The target is a FAS1 domain-containing protein from the bacterium Fodinibius. The site considered here is a patch where a short stretch of helix, neighbouring strands and their connecting loops present a mixture of nonpolar side chains, hydroxyl groups and accessible backbone. The binder is a nanobody of 125 residues.

Target sequence: MKYFQKIFRFALTLSLLIAFSDVHAQSILEKLKSNSQTSQFAQALENTGVDNRINQAGPFTVFAPTNAAFDKLSVGQKSDSNLLLNHILTGMATERSLRAMSDITCLSGKTISVQNKNSTNLTIESNRISVSNIKTSNGVIHIIDGVIK

Starting nanobody sequence: QVQLVESGGGLVQTGGSLRLSCAASGRTSSLAAMGWFRQAPGKEREFVSSIRLSDGRTFYANSVKGRFTISRDNAKNTVYLQMNSLKAEDTAVYYCAAAKRPPGFLPDEGNYDYWGQGTQVTVSS

A model of the two together, with the target as the first chain:
């Protein structure tokens, strides 16, 4: 922690806030944009304005398709706000709590299945979760190997 | 500020029944949901059942569907868990929980703001 002689309450307070902001967890959108596997899904959220649904305190849960999965979509599908909203829940949904359920309801209003295997391969609407429980400042990300249509 | 007090735990044989109660007191008008979680020895706490207070909609973990019923008494700010057809794997400490925000994903314990002290349920074979 760095202190300046000239201080002042504002200078010290501002320096601490700046230093602490550098160590704070990233938001869902920031994590999605910085992850090389999810950057195209993040771009689609921004291009459609769906990112505004998750730029709040939350918490939210996002099932983020890999770029490989997202690349298979048509141009119209990549810009379909309802398709993107299939990937968002309100509330914190960790992998363990998802395994307790057979179905969940997405922000789009679509009910999607949870194939709760007693194995490592949890599947959401037939899409395998490859990386689970990525924590963020306003929720959690699960990376999936397909798209929830 | 909300306090939750569980009661009704005990020892029961396999196939038997118990009814748990959770009384809420304090600023209960701000609550959006109430529910039950359980923790068996050596395991993480897991979701059992919940009820959304705005419309009375109920939610159940797959492991208890058809055997457990959550209900409420609005006049007394109390929720109940009727547990039927009990199995050895139902042995756990059962915790009441309450959320002050409208429910998003009710099965996740991270969405609950208030917790009771727990009541022991033991199912012997």
């Amino acid at each position: 922690m760095k202190y300046f002689q000239k201080i002042f309450r504002f200078a010290l307070t501002l320096s601490l806030l700046i230093a602490f902001s550098d160590v704070h967890a990233q938001s869902i959108l920031e994590k999605l944009k910085s992850n090389s596997q999810t950057s195209q899904f993040a771009q689609a959220l921004e291009n459609t304005g769906v990112d505004n649904r998750i730029n709040q305190a939350g918490p939210f849960t996002v099932f983020a398709p890999t770029n490989a999965a997202f690349d298979k979509l048509s141009v119209g599908q990549k810009s379909d706000s309802n398709l993107l909203l299939n990937h968002i829940l309100t509330g914190m949904a960790t992998e363990r709590s998802l395994r307790a359920m057979s179905d969940i309801t997405c922000l789009s209003g679509k009910t999607i299945s949870v194939q709760n295997k007693n194995s490592t391969n949890l599947t959401i609407e037939s899409n395998r979760i490859s990386v689970s429980n990525i924590k963020t400042s306003n929720g959690v990300i699960h990376i999936i190997d397909g798209v929830i249509k | 500020q909300v306090q939750l007090v569980e009661s009704g735990g005990g020892l029961v044989q396999t196939g038997g029944s118990l009814r748990l109660s959770c009384a809420a007191s304090g600023r209960t008008s701000s609550l959006a949901a109430m529910g039950w979680f359980r923790q068996a020895p050596g395991k993480e706490r897991e979701f059992v059942s919940s009820i959304r207070l705005s419309d009375g909609r109920t939610f159940y973990a797959n492991s208890v569907k058809g055997r457990f019923t959550i209900s409420r008494d609005n006049a007394k700010n109390t929720v109940y868990l009727q547990m039927n057809s009990l199995k050895a794997e139902d042995t756990a400490v059962y915790y009441c929980a309450a959320a002050k925000r409208p429910p998003g994903f009710l099965p996740d314990e991270g969405n609950y703001d208030y917790w009771g002290q727990g009541t022991q349920v033991t199912v012997s074979s």

Residues are numbered sequentially along each chain, not by an antibody convention. Every complex described is a computed model, and every binding outcome is a prediction rather than a measurement. Each design is made from the baseline, the best sequence so far, and compared with it. The first baseline is the starting nanobody, which cannot be placed on the target with confidence.

The first design combines Ser29Phe in the nanobody's CDR1 with Asp55Ser in CDR2. When these mutations are modelled, the complex with the target is destabilized. One replaces a small polar side chain with an aromatic ring, and the other removes a negative charge. Neither sequence has a reliable pose, so contacts cannot explain the loss.

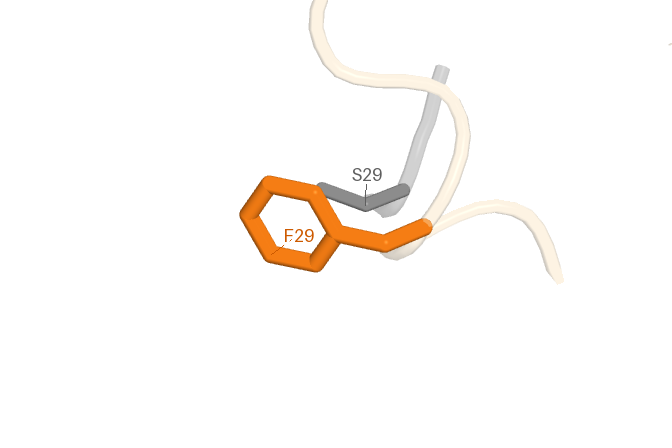
Ser29Phe is shown with the old side chain in gray and the new in orange; target residues, blue in these close-ups, are too distant to appear here. Only one of the repeated predictions is pictured each time, with dashes for its possible hydrogen bonds; a bond that most other predictions lack is treated as absent in the text.

Assuming the binder acquires Phe105Gln in CDR3, the complex is expected to be less stable. Glutamine substitutes a flexible polar amide for a flat hydrophobic ring. The ring may be useful, but without a settled pose it has no identifiable partner.

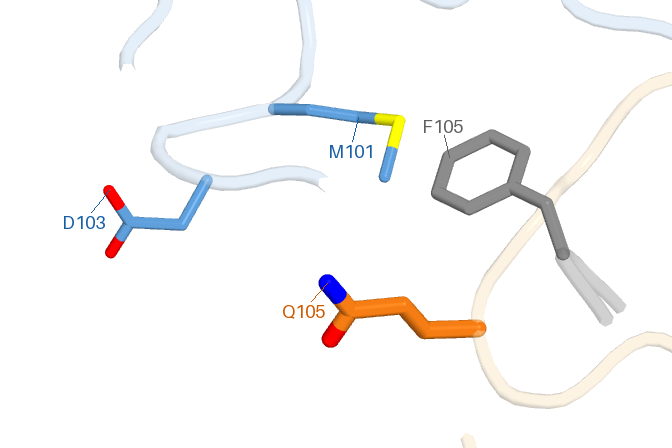
Phe105Gln is shown in an overlay with target Met101 and Asp103.

The Asp108His design, also altered in CDR3, is predicted to bind the target worse. A compact carboxylate gives way to a larger, mostly neutral imidazole. The placement of the nanobody remains uncertain, leaving open whether charge or shape is responsible.

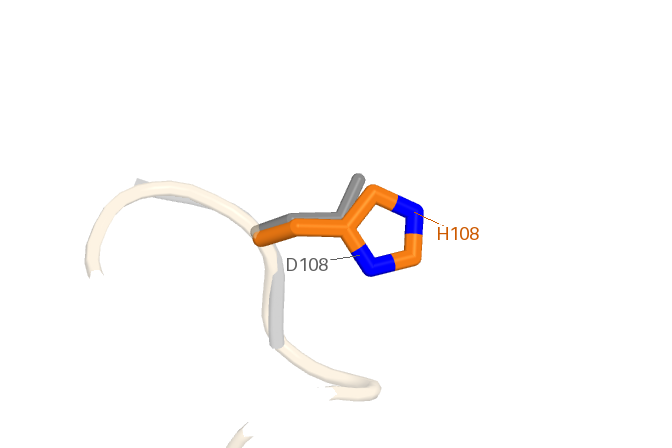
Asp108His is shown in an overlay, with no target residue near enough to draw.

Following Arg101Lys and Asn111Glu in CDR3, predicted affinity decreases relative to the baseline. The first mutation keeps a positive charge but gives up the guanidinium group, while the second turns a neutral amide into a longer acid. There is no dependable interface from which to judge either.

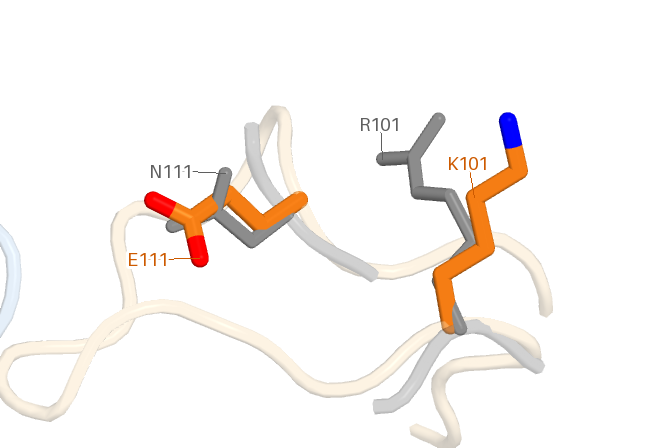
Arg101Lys and Asn111Glu are shown in an overlay, with no target residue within drawing distance.

When Asp108Glu and Asn111His are modelled together, the complex is destabilized. The acid at binder position 108 grows by a methylene group, and the amide at 111 becomes a ring. The pose is again unresolved and offers no explanation. The starting sequence remains the baseline.

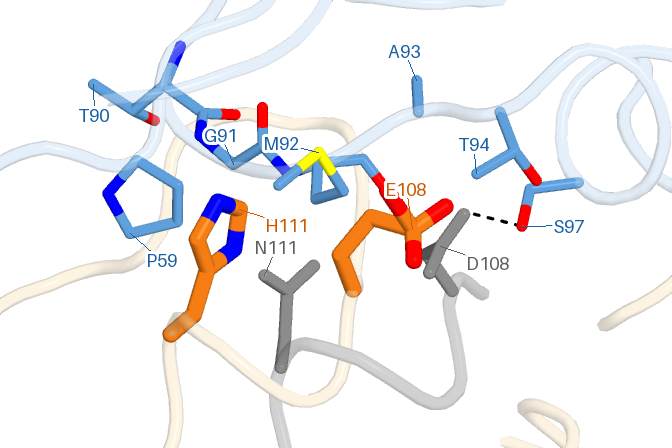
Asp108Glu and Asn111His are shown with target Pro59, Thr90 through Thr94, and Ser97.

If the binder acquires Gly110Asn in CDR3, the complex is expected to be far more stable. The nanobody now adopts a well-defined pose, with Asn110 resting against Met92 in a target loop. Binder Phe105 lies against target Ala93, Ser97, Leu98 and Ile104, and binder Asp108 forms hydrogen bonds with target Thr94 and Ser97.

Asparagine offers a packing surface that glycine lacks, and it also restricts the backbone. So large an effect from so modest a contact suggests that the mutation may help CDR3 hold a shape suited to the site. This design becomes the baseline.

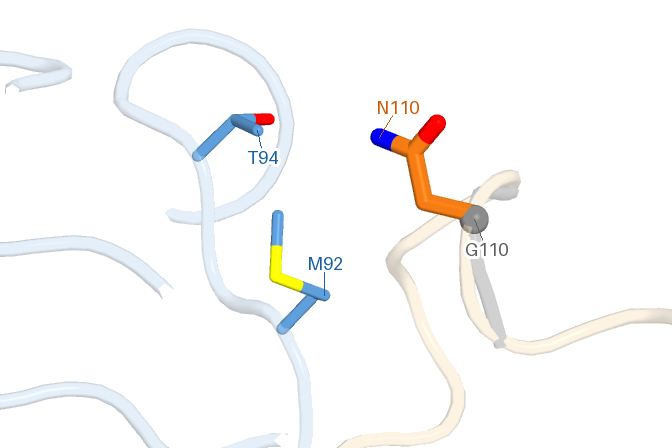
Gly110Asn is shown with target Met92 and Thr94.

The Asp108Gly design is predicted to bind far worse. In the baseline, binder Asp108 fits against target Met92, Ala93, Thr94 and Ser97, hydrogen bonding to the backbone of Thr94 and to the hydroxyls of Thr94 and Ser97. A carboxylate is well suited to such a cluster of donors, here found where a loop enters the helix. Glycine removes the whole side chain and loosens the backbone, which plausibly explains why the defined pose disappears.

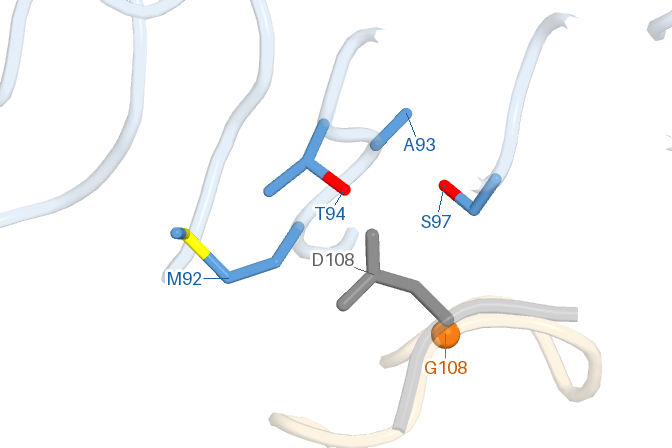
Asp108Gly is shown in an overlay with target Met92, Ala93, Thr94 and Ser97.

With Asp55Gly in CDR2 and Phe105Tyr in CDR3, predicted affinity increases over the baseline. Binder position 55 makes no persistent contact with the target before or after. Tyr105 keeps the neighbours of the phenylalanine ring and also reaches target Leu89. Its hydroxyl forms hydrogen bonds with the backbone of target Ser97 and Leu98 and with the Ser97 side chain, while its main chain pairs with that of target Thr90. Nearby, binder Asn111 gains contact with target Gly91.

Tyrosine seems to match a largely nonpolar surface bordered by polar groups. It is the likelier source of the gain, although this design alone cannot separate the mutations. Both are carried into the new baseline.

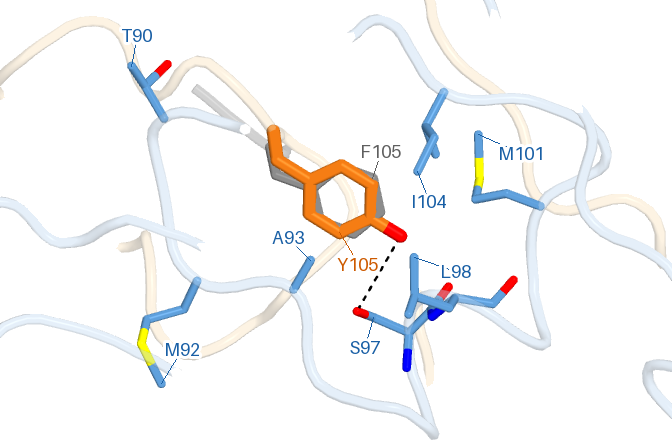
Phe105Tyr is shown with target Thr90, Met92, Ala93, Ser97, Leu98, Met101 and Ile104.

When Tyr105Asn and Asn111Val are modelled, the complex is greatly destabilized. Asparagine is probably too short and polar to cover target Leu89, Leu98 and Ile104 as the ring does. Valine, meanwhile, cannot reproduce the hydrogen bond from the binder's Asn111 side chain to the backbone of target Met92. The nanobody loses its reliable placement, and either mutation or both could be the cause.

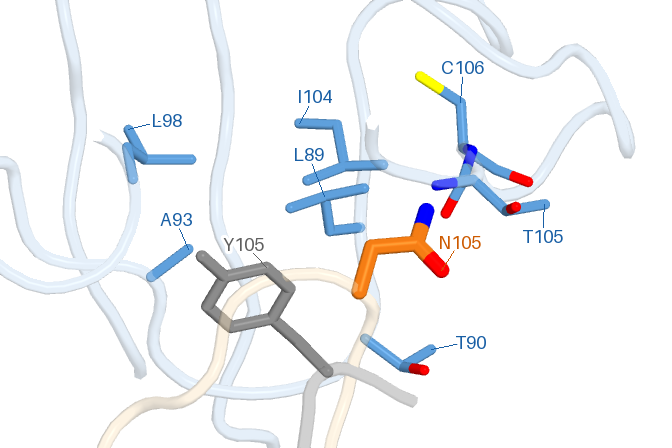
Tyr105Asn is shown in an overlay with target residues including Leu89, Thr90, Ala93, Leu98 and Ile104.

Assuming the binder acquires Asp108Asn, the complex is expected to be far less stable. Asparagine is nearly the same size as aspartate, but it is neutral and replaces an acceptor oxygen with a donor group. No trustworthy pose remains. The inference is that the hydrogen bonds to target Thr94 and Ser97 depend on the carboxylate itself, and that a similar outline is insufficient.

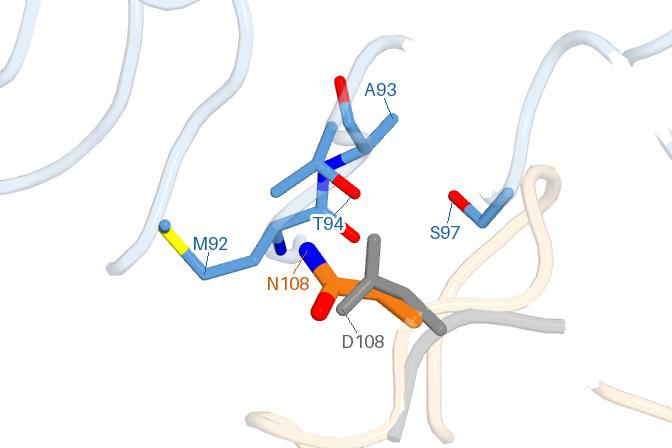
Asp108Asn is shown in an overlay with target Met92, Ala93, Thr94 and Ser97.

The Tyr105Leu design is predicted to bind far worse. Leucine is chemically compatible with the target's Leu89, Leu98 and Ile104, yet the model no longer settles on a pose. Shorter than tyrosine and branched, it has neither a flat face nor a hydroxyl to offer the helix. Hydrophobicity alone appears inadequate at this position.

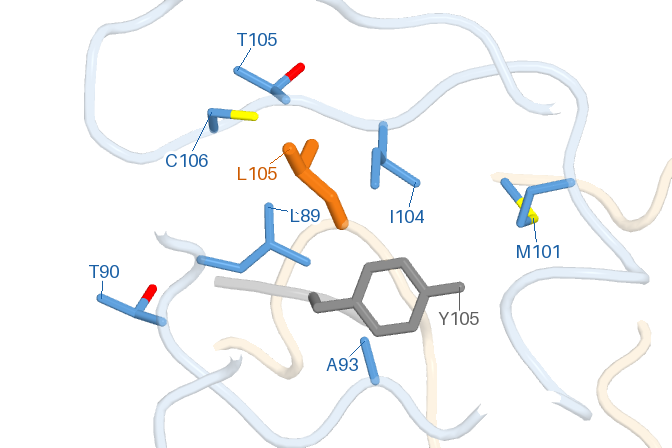
Tyr105Leu is shown in an overlay with target residues including Leu89, Thr90, Ala93, Met101 and Ile104.

Following Gly104Ser in CDR3, computed affinity increases relative to the baseline. The backbone of binder Gly104 forms hydrogen bonds with the main chain and side chain of target Thr90, whereas Ser104 only grazes that residue. The adjacent binder Pro103 now settles against target Thr90 and Gly91. Elsewhere, binder Asp108 loses contact with target Ala93, and binder Asn111 with target Gly91.

Serine may favour a loop conformation that brings the proline onto the target, but these mixed gains and losses do not clearly explain the improvement. Gly104Ser joins the baseline.

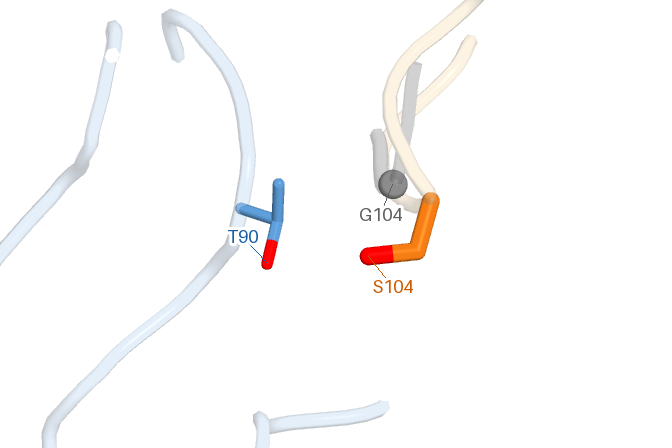
Gly104Ser is shown with target Thr90.

When Tyr105Phe is modelled on this baseline, the complex is destabilized. The pose survives, with the ring still against target Leu89, Ala93, Ser97, Leu98 and Ile104, and the main chain still paired with target Thr90. The ring trades target Met92 for Met101, and the hydrogen bonds to Ser97 and Leu98 vanish with the hydroxyl. Binder Pro103 also leaves target Thr90 and Gly91, while binder Ser104 gains hydrogen bonds to the Thr90 backbone and binder Asp108 regains target Ala93.

This reversal isolates the hydroxyl and supports its contribution to the earlier paired mutation. An aromatic ring seems sufficient to maintain the pose, and the hydroxyl appears to strengthen it by engaging the helix. Tyr105 is retained.

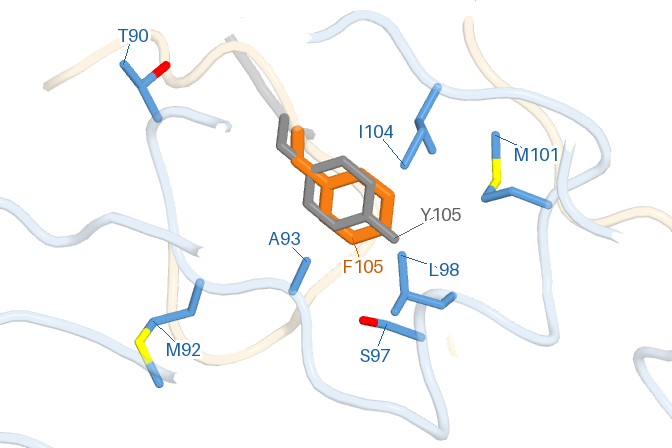
Tyr105Phe is shown with target Thr90, Met92, Ala93, Ser97, Leu98, Met101 and Ile104.

If the binder acquires Asp108Asn with Ser104 now present, the complex is expected to be far less stable. In this baseline, Asp108 still touches target Met92 and forms hydrogen bonds with Thr94 and Ser97, and the amide again leaves the nanobody without a definite position. The apparent need for the carboxylate thus holds in both versions of the loop.

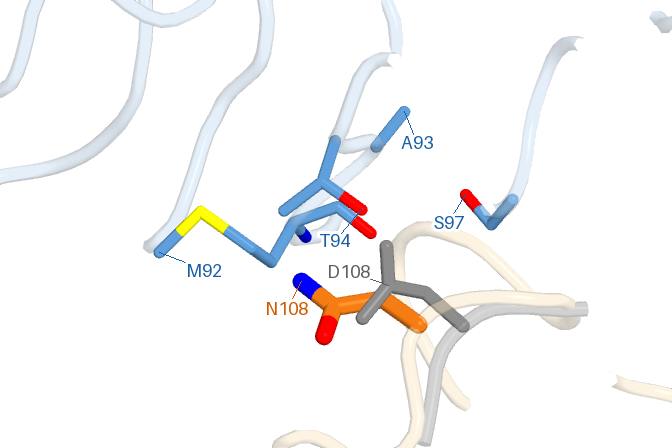
Asp108Asn is shown superimposed beside target Met92, Ala93, Thr94 and Ser97.

The Tyr105Asp design is predicted to bind far worse. The ring and its hydroxyl are removed, and no reliable pose is found. In the baseline arrangement, aspartate would bring a charge close to target Leu89, Leu98 and Ile104, where shedding water would probably be poorly compensated. The side chain that suits the donors around binder position 108 appears ill matched to this nonpolar surface.

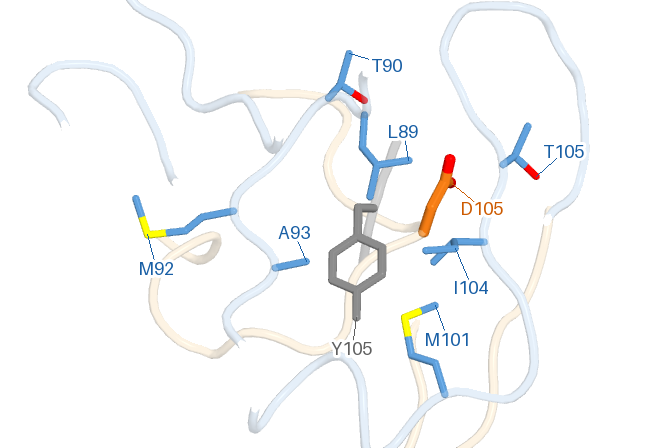
Tyr105Asp is shown with target Leu89, Thr90, Met92, Ala93, Met101, Ile104 and Thr105.

After Pro103Ser in CDR3, predicted affinity decreases relative to the baseline. Proline's packing against target Thr90 and Gly91 is replaced by a hydrogen bond from serine to the Thr90 backbone. Binder Arg101 and Ser104 gain hydrogen bonds to the backbones of target Gly58 and Thr90, respectively, and binder Asn111 regains target Gly91, but binder Tyr105 loses contact with target Met92.

Hydrogen bonds at a surface compete with water, and the new ones may be worth less than the packing and rigidity that proline supplies. The baseline keeps Pro103.

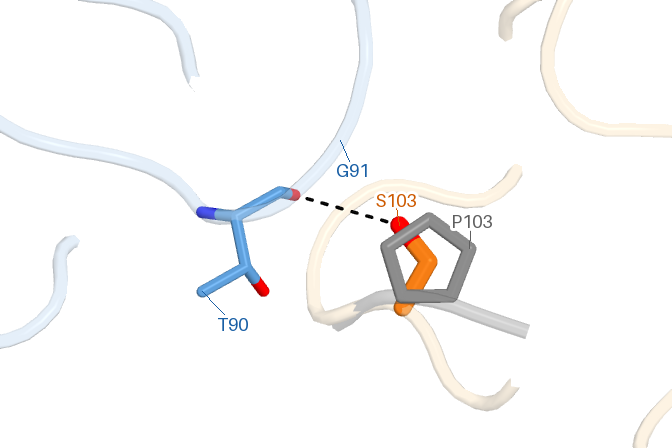
Pro103Ser is shown with target Thr90 and Gly91.

The best design overall carries Asp55Gly, Gly104Ser, Phe105Tyr and Gly110Asn. It is predicted to bind far better than the starting nanobody, and its interface is modelled with confidence.

Final sequence: QVQLVESGGGLVQTGGSLRLSCAASGRTSSLAAMGWFRQAPGKEREFVSSIRLSGGRTFYANSVKGRFTISRDNAKNTVYLQMNSLKAEDTAVYYCAAAKRPPSYLPDENNYDYWGQGTQVTVSS

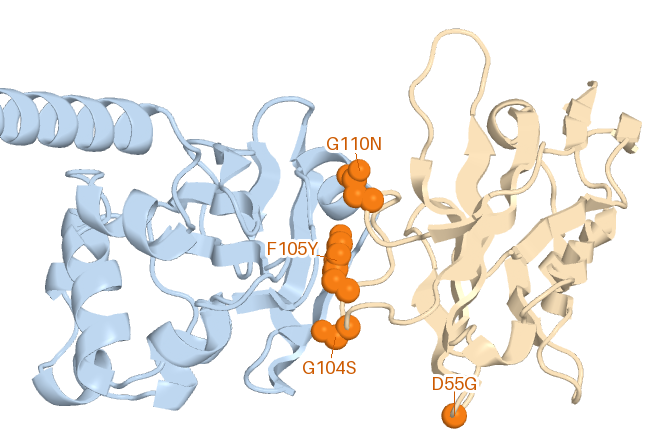
The whole final complex is shown with the target in pale blue, the binder in pale orange and the side chains that differ from the start as orange spheres.

The predictions favour a binder whose CDR3 lies along the target from Leu89 through the helix to Met101. At the periphery, binder Glu44 and Glu109 form salt bridges with target Arg96, and binder Phe47 and Pro107 lie against target Met101. Binder Arg45, Arg57, Asn62 and Lys65 form hydrogen bonds with target Arg96, Thr105, Ala100 and Ser102, respectively. These contacts are seen in the model, but no mutation tests their importance.

At the centre, the predictions favour tyrosine at binder position 105, with its ring on the nonpolar patch and its hydroxyl at the helix, and aspartate at 108, facing the donors of target Thr94 and Ser97. Around them, the preferred binder residues are asparagine at 110, against target Met92, and proline and serine at 103 and 104, beside target Thr90. Binder Asn111 is reasonable to keep for its hydrogen bond to the Met92 backbone, although neither it nor position 55 is varied alone. The substitutions to avoid, by the same predictions, are glycine at 110, serine at 103, nonaromatic residues at 105 and loss of the carboxylate at 108, even to an amide of nearly the same shape.